The target is a KOW motif-containing protein from Bacillaceae, possibly a single domain of it. Its binding site spreads across strands and neighbouring loops, mixing nonpolar, polar and charged side chains.

Target sequence: MAEQEEPLLNSGDTVEVVAGEYKGKKAKVISAYTNSISVELEMKDEDGSKPRTVLKHSEYKTAGN

The starting design is a 92-residue minibinder that meets this site with helices 1 and 4: SDNDIEEVITIFDIAAEQAEKKPGKFASPEIKKLFEIMGKILLKTGNPRARKVVARFAKGVASAEFQEKHAEILEDTIKNDPELAKAFKANQ

Backbone model:
Amino acid sequence: MAEQEEPLLNSGDTVEVVAGEYKGKKAKVISAYTNSISVELEMKDEDGSKPRTVLKHSEYKTAGN
Amino acid sequence: SDNDIEEVITIFDIAAEQAEKKPGKFASPEIKKLFEIMGKILLKTGNPRARKVVARFAKGVASAEFQEKHAEILEDTIKNDPELAKAFKANQ
Repeated sequence: MAEQEEPLLNSGDTVEVVAGEYKGKKAKVISAYTNSISVELEMKDEDGSKPRTVLKHSEYKTAGN
Repeated sequence: SDNDIEEVITIFDIAAEQAEKKPGKFASPEIKKLFEIMGKILLKTGNPRARKVVARFAKGVASAEFQEKHAEILEDTIKNDPELAKAFKANQ
């Protein structure tokens, strides 16, 4: 049986985006889910707010990687 | 499961936020139907946060790129959650 557990991530942990629009950016984990995580990007949008997005588990790597 | 429902709520929440900033059109009828069915499921949960995000989402449509990516996540969630798969079938 393949291991299908969530990554051991907590709210506030930092990950690096490795695919998609924000590839190469750092992000802070808001919540972790079975198939994805929600994150806040460490960058500023035009309105000065930090963008939020949802990443598949294949679309990021943890700081220890 | 409750974690899978929270995942769906979050997708709708972020979609609504993006639609307010950069409105678009549904990428396909299939994606539109997927989001509509998932919205019905969220409303049936009775979760106040789910009601809120569905109402916000109904006001606009996020970008096609967002829709395509998150449709893939929604489909995976349905595939991996027997209760959600049953609810999805019931609401088609």

All structures and effects here are computed, not measured, and come from comparing predicted interfaces. Each variant makes mutations in the baseline, the best binder so far, and these carry forward only if it ranks better.

How does the design respond to D13N with D76E?

Prediction: It ranks far worse. Binder Asp13 forms a salt bridge with target Arg52, which neutral asparagine cannot preserve, while binder Asp76 only grazes target Asn35. The lost charge is a plausible cause, but the variant cannot be placed reliably.

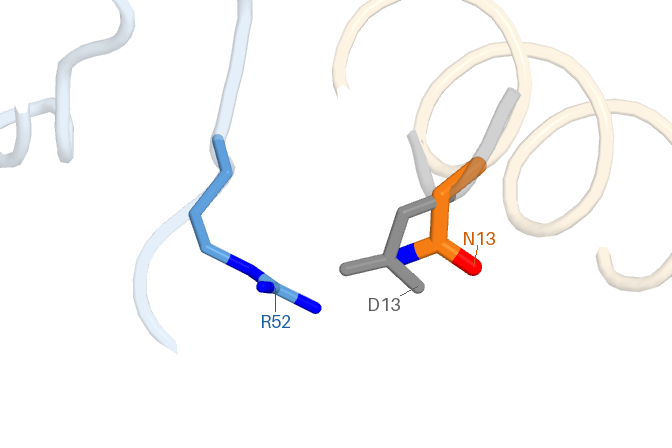
D13N beside target Arg52, with the old side chain gray, the new one orange and target residues blue. In every panel, a dashed line is a polar contact in that particular model; the text follows the consensus of the predictions, so the two can differ.

What follows from N3D and D13E?

Prediction: Predicted binding is reduced. Binder Glu13 keeps the bridge to target Arg52, but binder Asp3 loses the hydrogen bonds that asparagine makes to target Thr34. Binder Asp4 also releases Thr34, and binder Lys69 loses its bonds to target Val54 and Glu59.

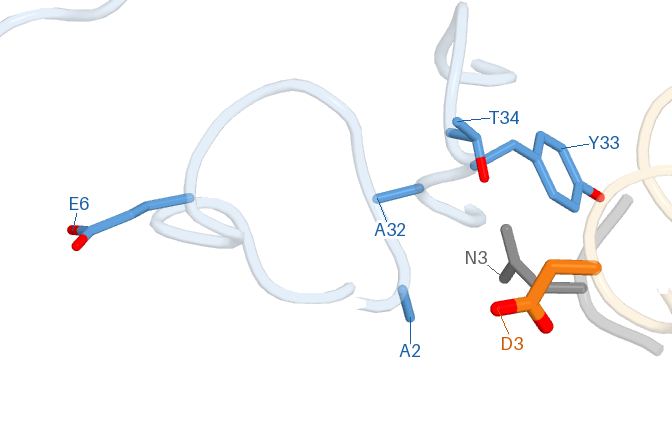
N3D near target Ala32, Tyr33 and Thr34.

Where do E7D and Q18R leave the design?

Prediction: It underperforms badly in silico, with no dependable binding geometry. Binder Glu7 rests against target Tyr33 and hydrogen-bonds to target Asn35 and Ser36, which the shorter aspartate may struggle to reach. Binder Arg18 could also repel target Arg52.

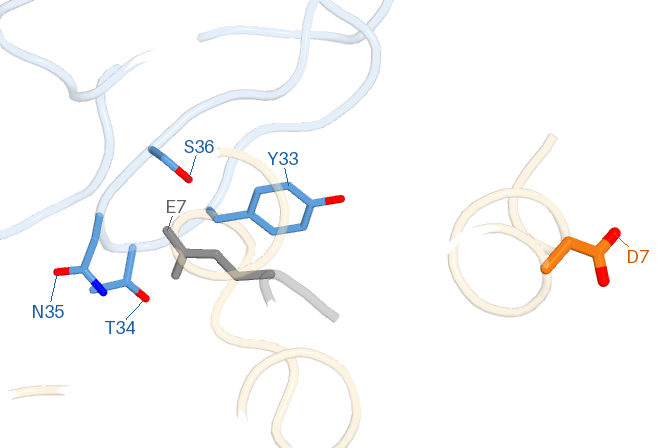
E7D overlaid on the baseline pose, with target Tyr33, Asn35 and Ser36.

What is the effect of E7I with K69H?

Prediction: The pair is predicted to impair binding severely, and its placement is uncertain. Isoleucine cannot supply the hydrogen bonds of binder Glu7, and histidine, shorter and mostly neutral, probably forfeits the bridge from binder Lys69 to target Glu59.

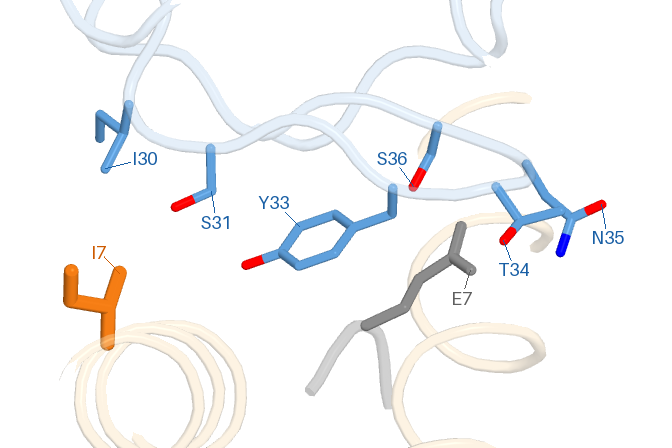
E7I overlaid on the baseline pose, near target Tyr33 through Ser36.

How do D4G and E6R fare?

Prediction: The variant ranks much worse and finds no convincing fit. Binder Asp4 hydrogen-bonds to target Thr34, whereas binder Glu6 only skims target Tyr33. Glycine removes the bonding side chain and may loosen helix 1.

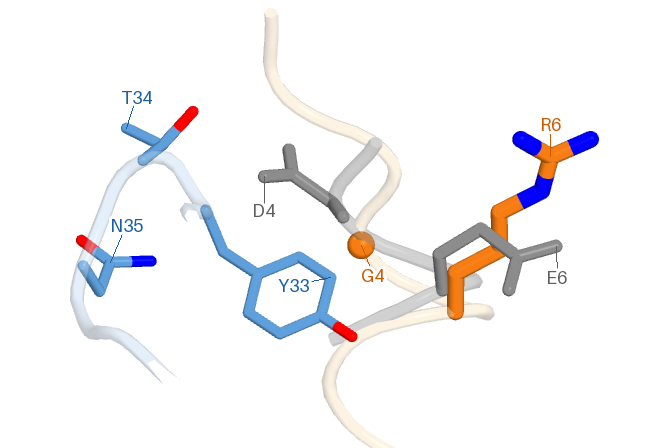
D4G and E6R with target Tyr33, Thr34 and Asn35.

What happens with E7L and D76Y?

Prediction: Predicted binding is sharply reduced, leaving no trustworthy structure. Leucine lacks the carboxylate through which binder Glu7 holds target Asn35 and Ser36. The bulky binder Tyr76 might also crowd that loop.

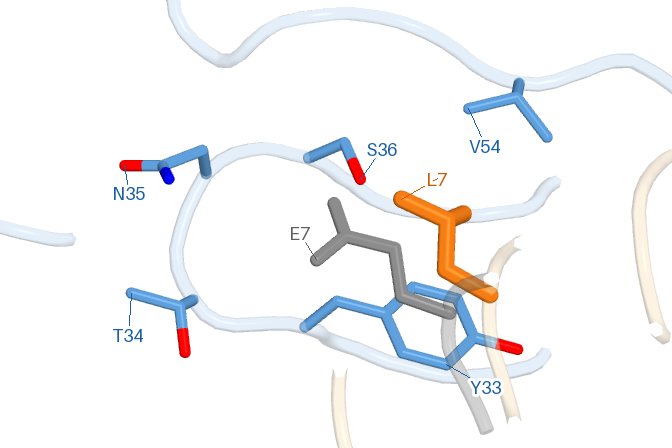
E7L with target Tyr33, Asn35, Ser36 and Val54.

How do N3V and T77I compare with the baseline?

Prediction: They outperform it in silico, and both carry forward. Binder Val3 gives up hydrogen bonds to target Thr34 but stays against target Tyr33. Binder Ile77 replaces a hydrogen bond to target Asn35 with packing. Binder Lys21 and Ile73 also gain contacts with target Ser49 and Val54, respectively, suggesting a better overall fit.

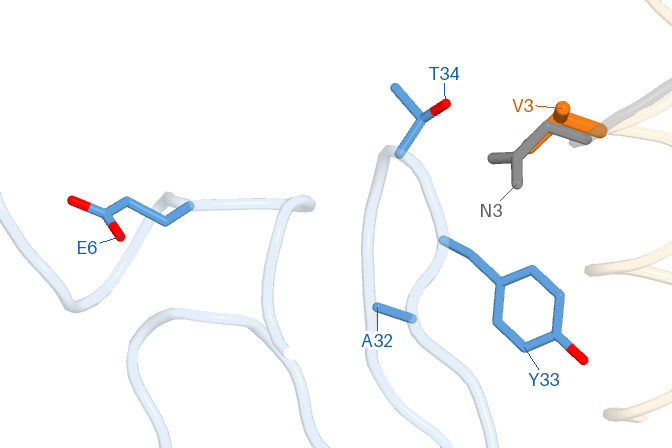
N3V near target Ala32, Tyr33 and Thr34.

What do T10L and Q18D do?

Prediction: They are predicted to impair binding greatly, and the complex is poorly defined. Binder Thr10 both touches and hydrogen-bonds to target Tyr33. Leucine adds bulk and removes the hydroxyl, though the new charge at binder position 18 may matter too.

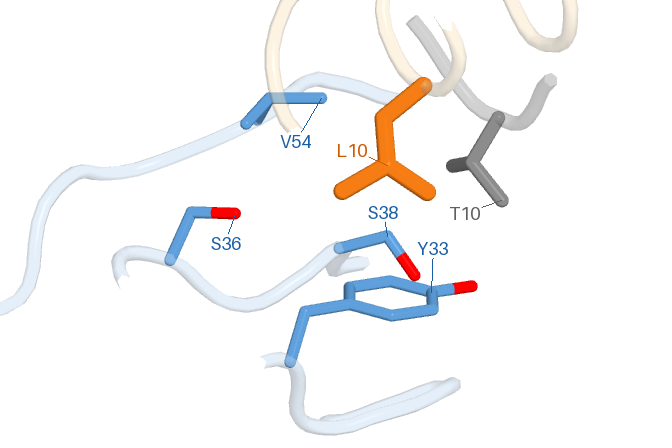
T10L with target Tyr33, Ser36, Ser38 and Val54.

How does T10Y with E17Y rank?

Prediction: It ranks far worse, without a credible docked arrangement. A ring replacing binder Thr10 may crowd target Tyr33, and replacing binder Glu17 removes a charged partner of target Arg52.

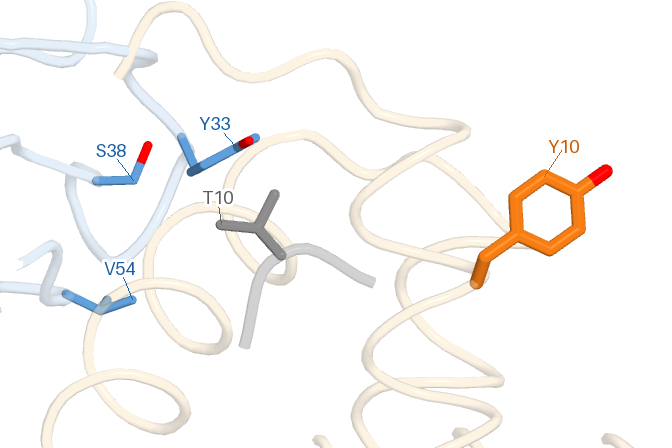
T10Y overlaid on the baseline pose, with target Tyr33, Ser38 and Val54.

What follows from K69R and H70Y?

Prediction: Predicted binding is improved, and this variant becomes the baseline. Binder Arg69 keeps the bridge to target Glu59 but loses lysine's hydrogen bond to the target Val54 backbone. Binder Tyr70 lies against Val54, as histidine does, and adds a hydrogen bond to target Thr53. Binder Ile11 and Ile14 gain packing on Val54, so closer coverage of this strand may explain the result.

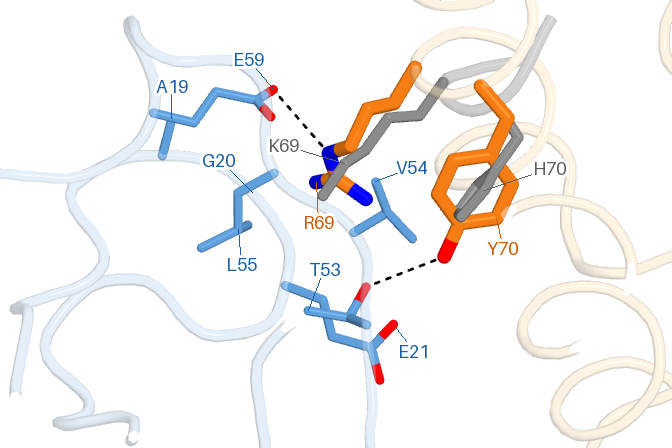
K69R and H70Y with target Thr53, Val54 and Glu59.

Do A19G and F66Q alter the ranking?

Prediction: Predicted binding is essentially unchanged, so the baseline stays. Binder Phe66 leans on target Glu21 and Tyr22, while glutamine hydrogen-bonds to Glu21, perhaps an even trade. Binder position 19 has no lasting target contact either way.

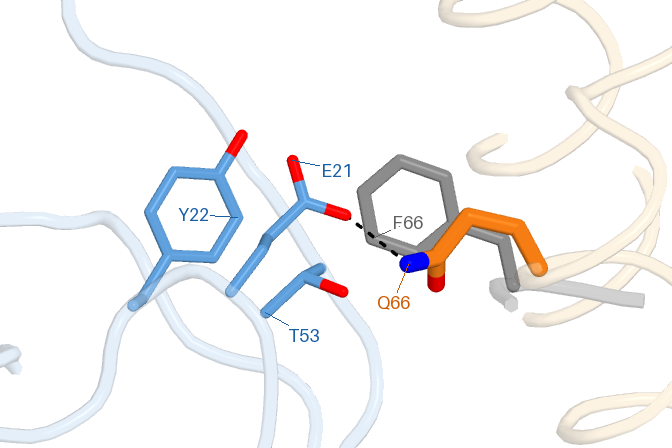
F66Q with target Glu21, Tyr22 and Thr53.

What about A19G with K52E?

Prediction: The variant ranks about level and is not kept. Neither binder position steadily engages the target before or after, which probably explains why even a charge reversal is tolerated.

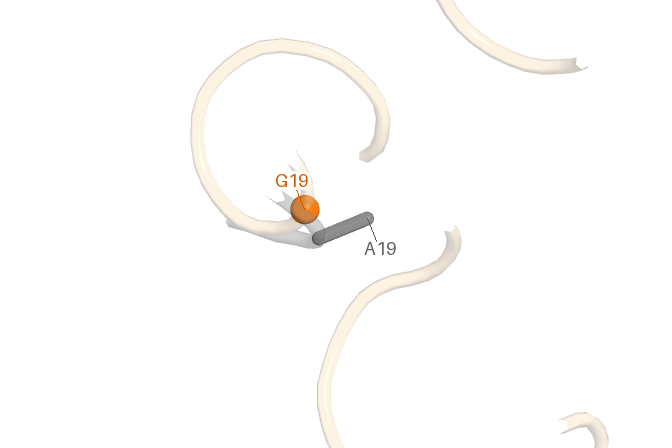
A19G, with no target residue close enough to draw.

How do V3A and E72L fare?

Prediction: They underperform heavily in silico. Binder Ala3 loses a faint contact with target Tyr33, and binder Leu72 loses the salt bridge to target Lys56. The binder shifts and its Glu7 leaves target Asn35, suggesting that the bridge may help set its orientation.

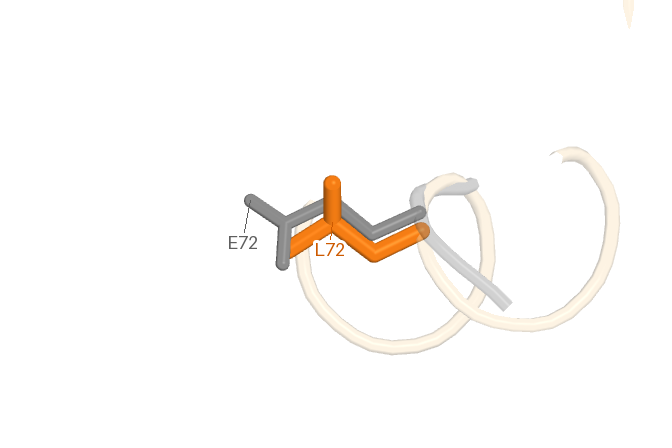
E72L with the two binders superimposed and no target residue in drawing range.

What is the effect of E6W with E7S?

Prediction: Predicted binding is greatly reduced. Binder Trp6, like the glutamate it replaces, merely brushes target Tyr33. Binder Ser7 still hydrogen-bonds to target Ser36 but loses target Tyr33 and Asn35, probably for lack of reach. Contacts farther along helix 1 also disappear.

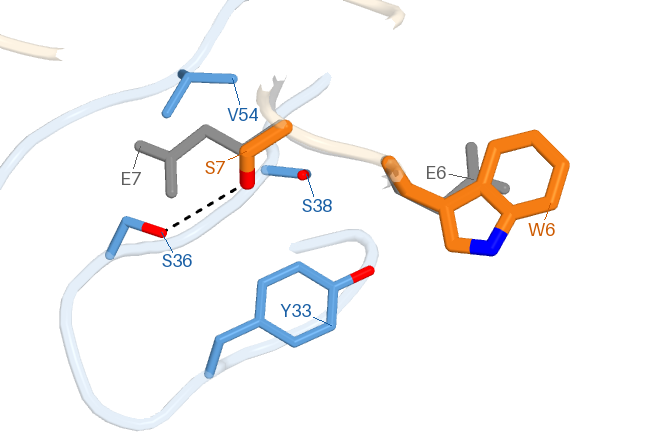
E7S and E6W with the binders superimposed, near target Tyr33, Ser36, Ser38 and Val54.

Where do V53A and R69K leave the design?

Prediction: It ranks better, and both mutations enter the baseline. The restored binder Lys69 regains its hydrogen bond to the target Val54 backbone, keeps the bridge to target Glu59 and touches target Lys56, although binder Ile77 slips off target Asn35. Lysine may fit better here, but binder position 53, despite having no steady target contact, could contribute through the fold.

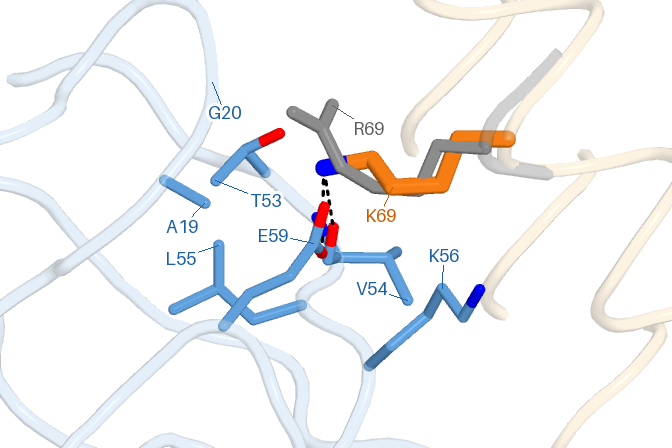
R69K with target Val54, Lys56 and Glu59.

What happens with T10E and E65M?

Prediction: The variant performs about the same in silico and is set aside. Binder Glu10 stays against target Tyr33 but hydrogen-bonds to target Ser38 instead. Binder Met65 settles against target Glu21, which glutamate hardly touches. These exchanges bring no clear net gain.

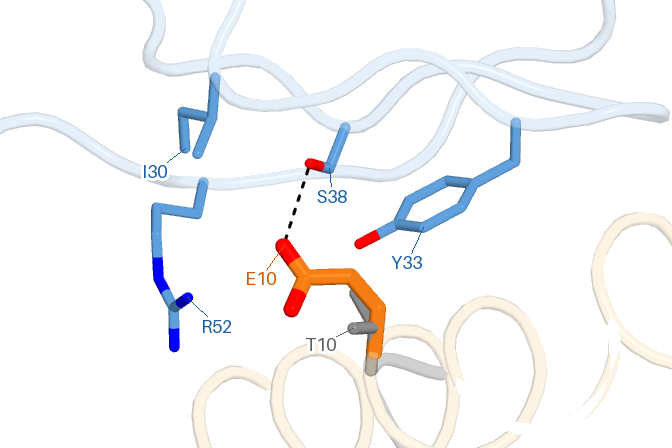
T10E with target Ile30, Tyr33, Ser38 and Arg52.

How does I14M with I73F rank?

Prediction: It ranks far worse. Binder Met14 keeps isoleucine's contacts with target Arg52, Thr53 and Val54. Binder Phe73 retains target Ser36 and Lys56 and adds target Val54 and Leu55. However, binder Gln18 loses its hydrogen bonds to target Arg52 and Thr53. Added bulk may disturb the fit, though the contacts do not clearly explain so large a drop.

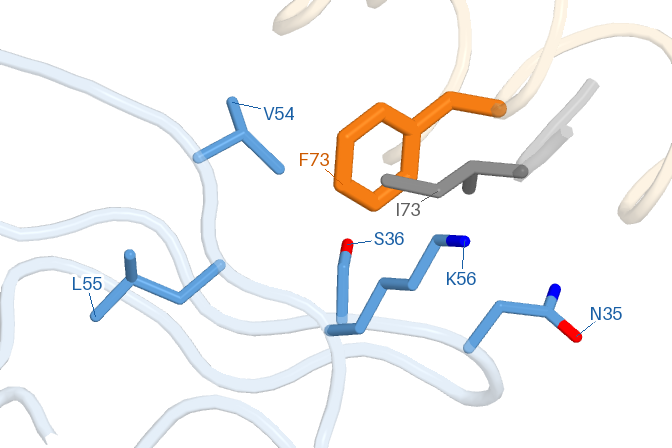
I73F with target Ser36, Val54, Leu55 and Lys56.

What do E7K and F66D do?

Prediction: They are predicted to impair binding strongly. Binder Lys7 still touches target Tyr33 but loses the hydrogen bonds to target Asn35 and Ser36. Binder Asp66 loses contact with target Glu21 and Tyr22, possibly through charge repulsion, and the binder changes position.

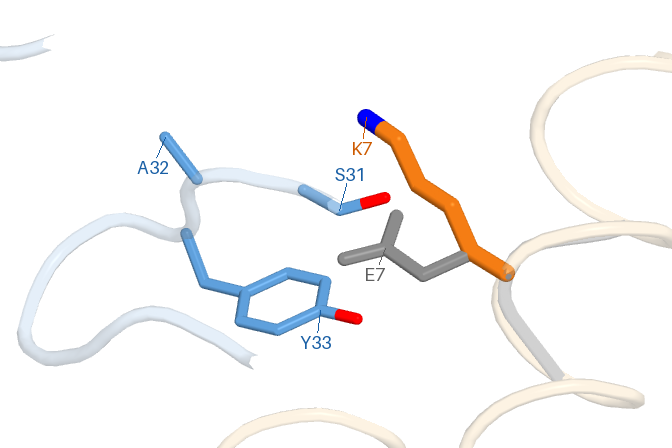
E7K with the binders superimposed, near target Ser31, Ala32 and Tyr33.

The best design overall carries N3V, V53A, H70Y and T77I. It ranks far better than the start, and its interface is predicted with confidence.

Final sequence: SDVDIEEVITIFDIAAEQAEKKPGKFASPEIKKLFEIMGKILLKTGNPRARKAVARFAKGVASAEFQEKYAEILEDIIKNDPELAKAFKANQ

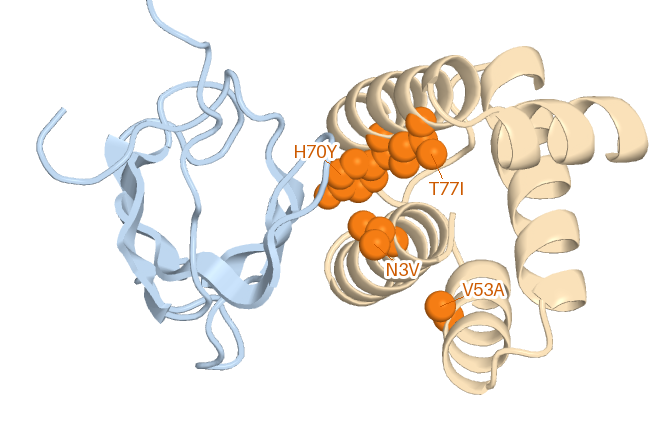
The final complex, with the target pale blue, the binder pale orange and side chains that differ from the start as orange spheres.

On binder helix 1, the predictions favor Glu7, whose length and carboxylate suit the target loop from Tyr33 to Ser36. Every variant replacing it ranks far worse, although each includes another mutation. Binder Thr10 meets target Tyr33, the acidic Asp13 and Glu17 pair with target Arg52, and the nonpolar Ile14 covers that strand. Binder Gln18 adds hydrogen bonds there, and binder Lys21 bridges to target Asp45.

On binder helix 4, they favor Lys69 opposite target Glu59, Glu72 opposite target Lys56, Tyr70 against target Thr53 and Val54, and the branched Ile73 against target Ser36 and Lys56. Nonpolar residues at binder positions 3 and 77 do well together, and position 66 appears to accept phenylalanine or glutamine. Because mutations come in pairs, individual roles remain inferences, but the predictions argue against disturbing Glu7, removing the salt bridges, or putting bulky nonpolar or aromatic replacements at binder positions 10 and 73.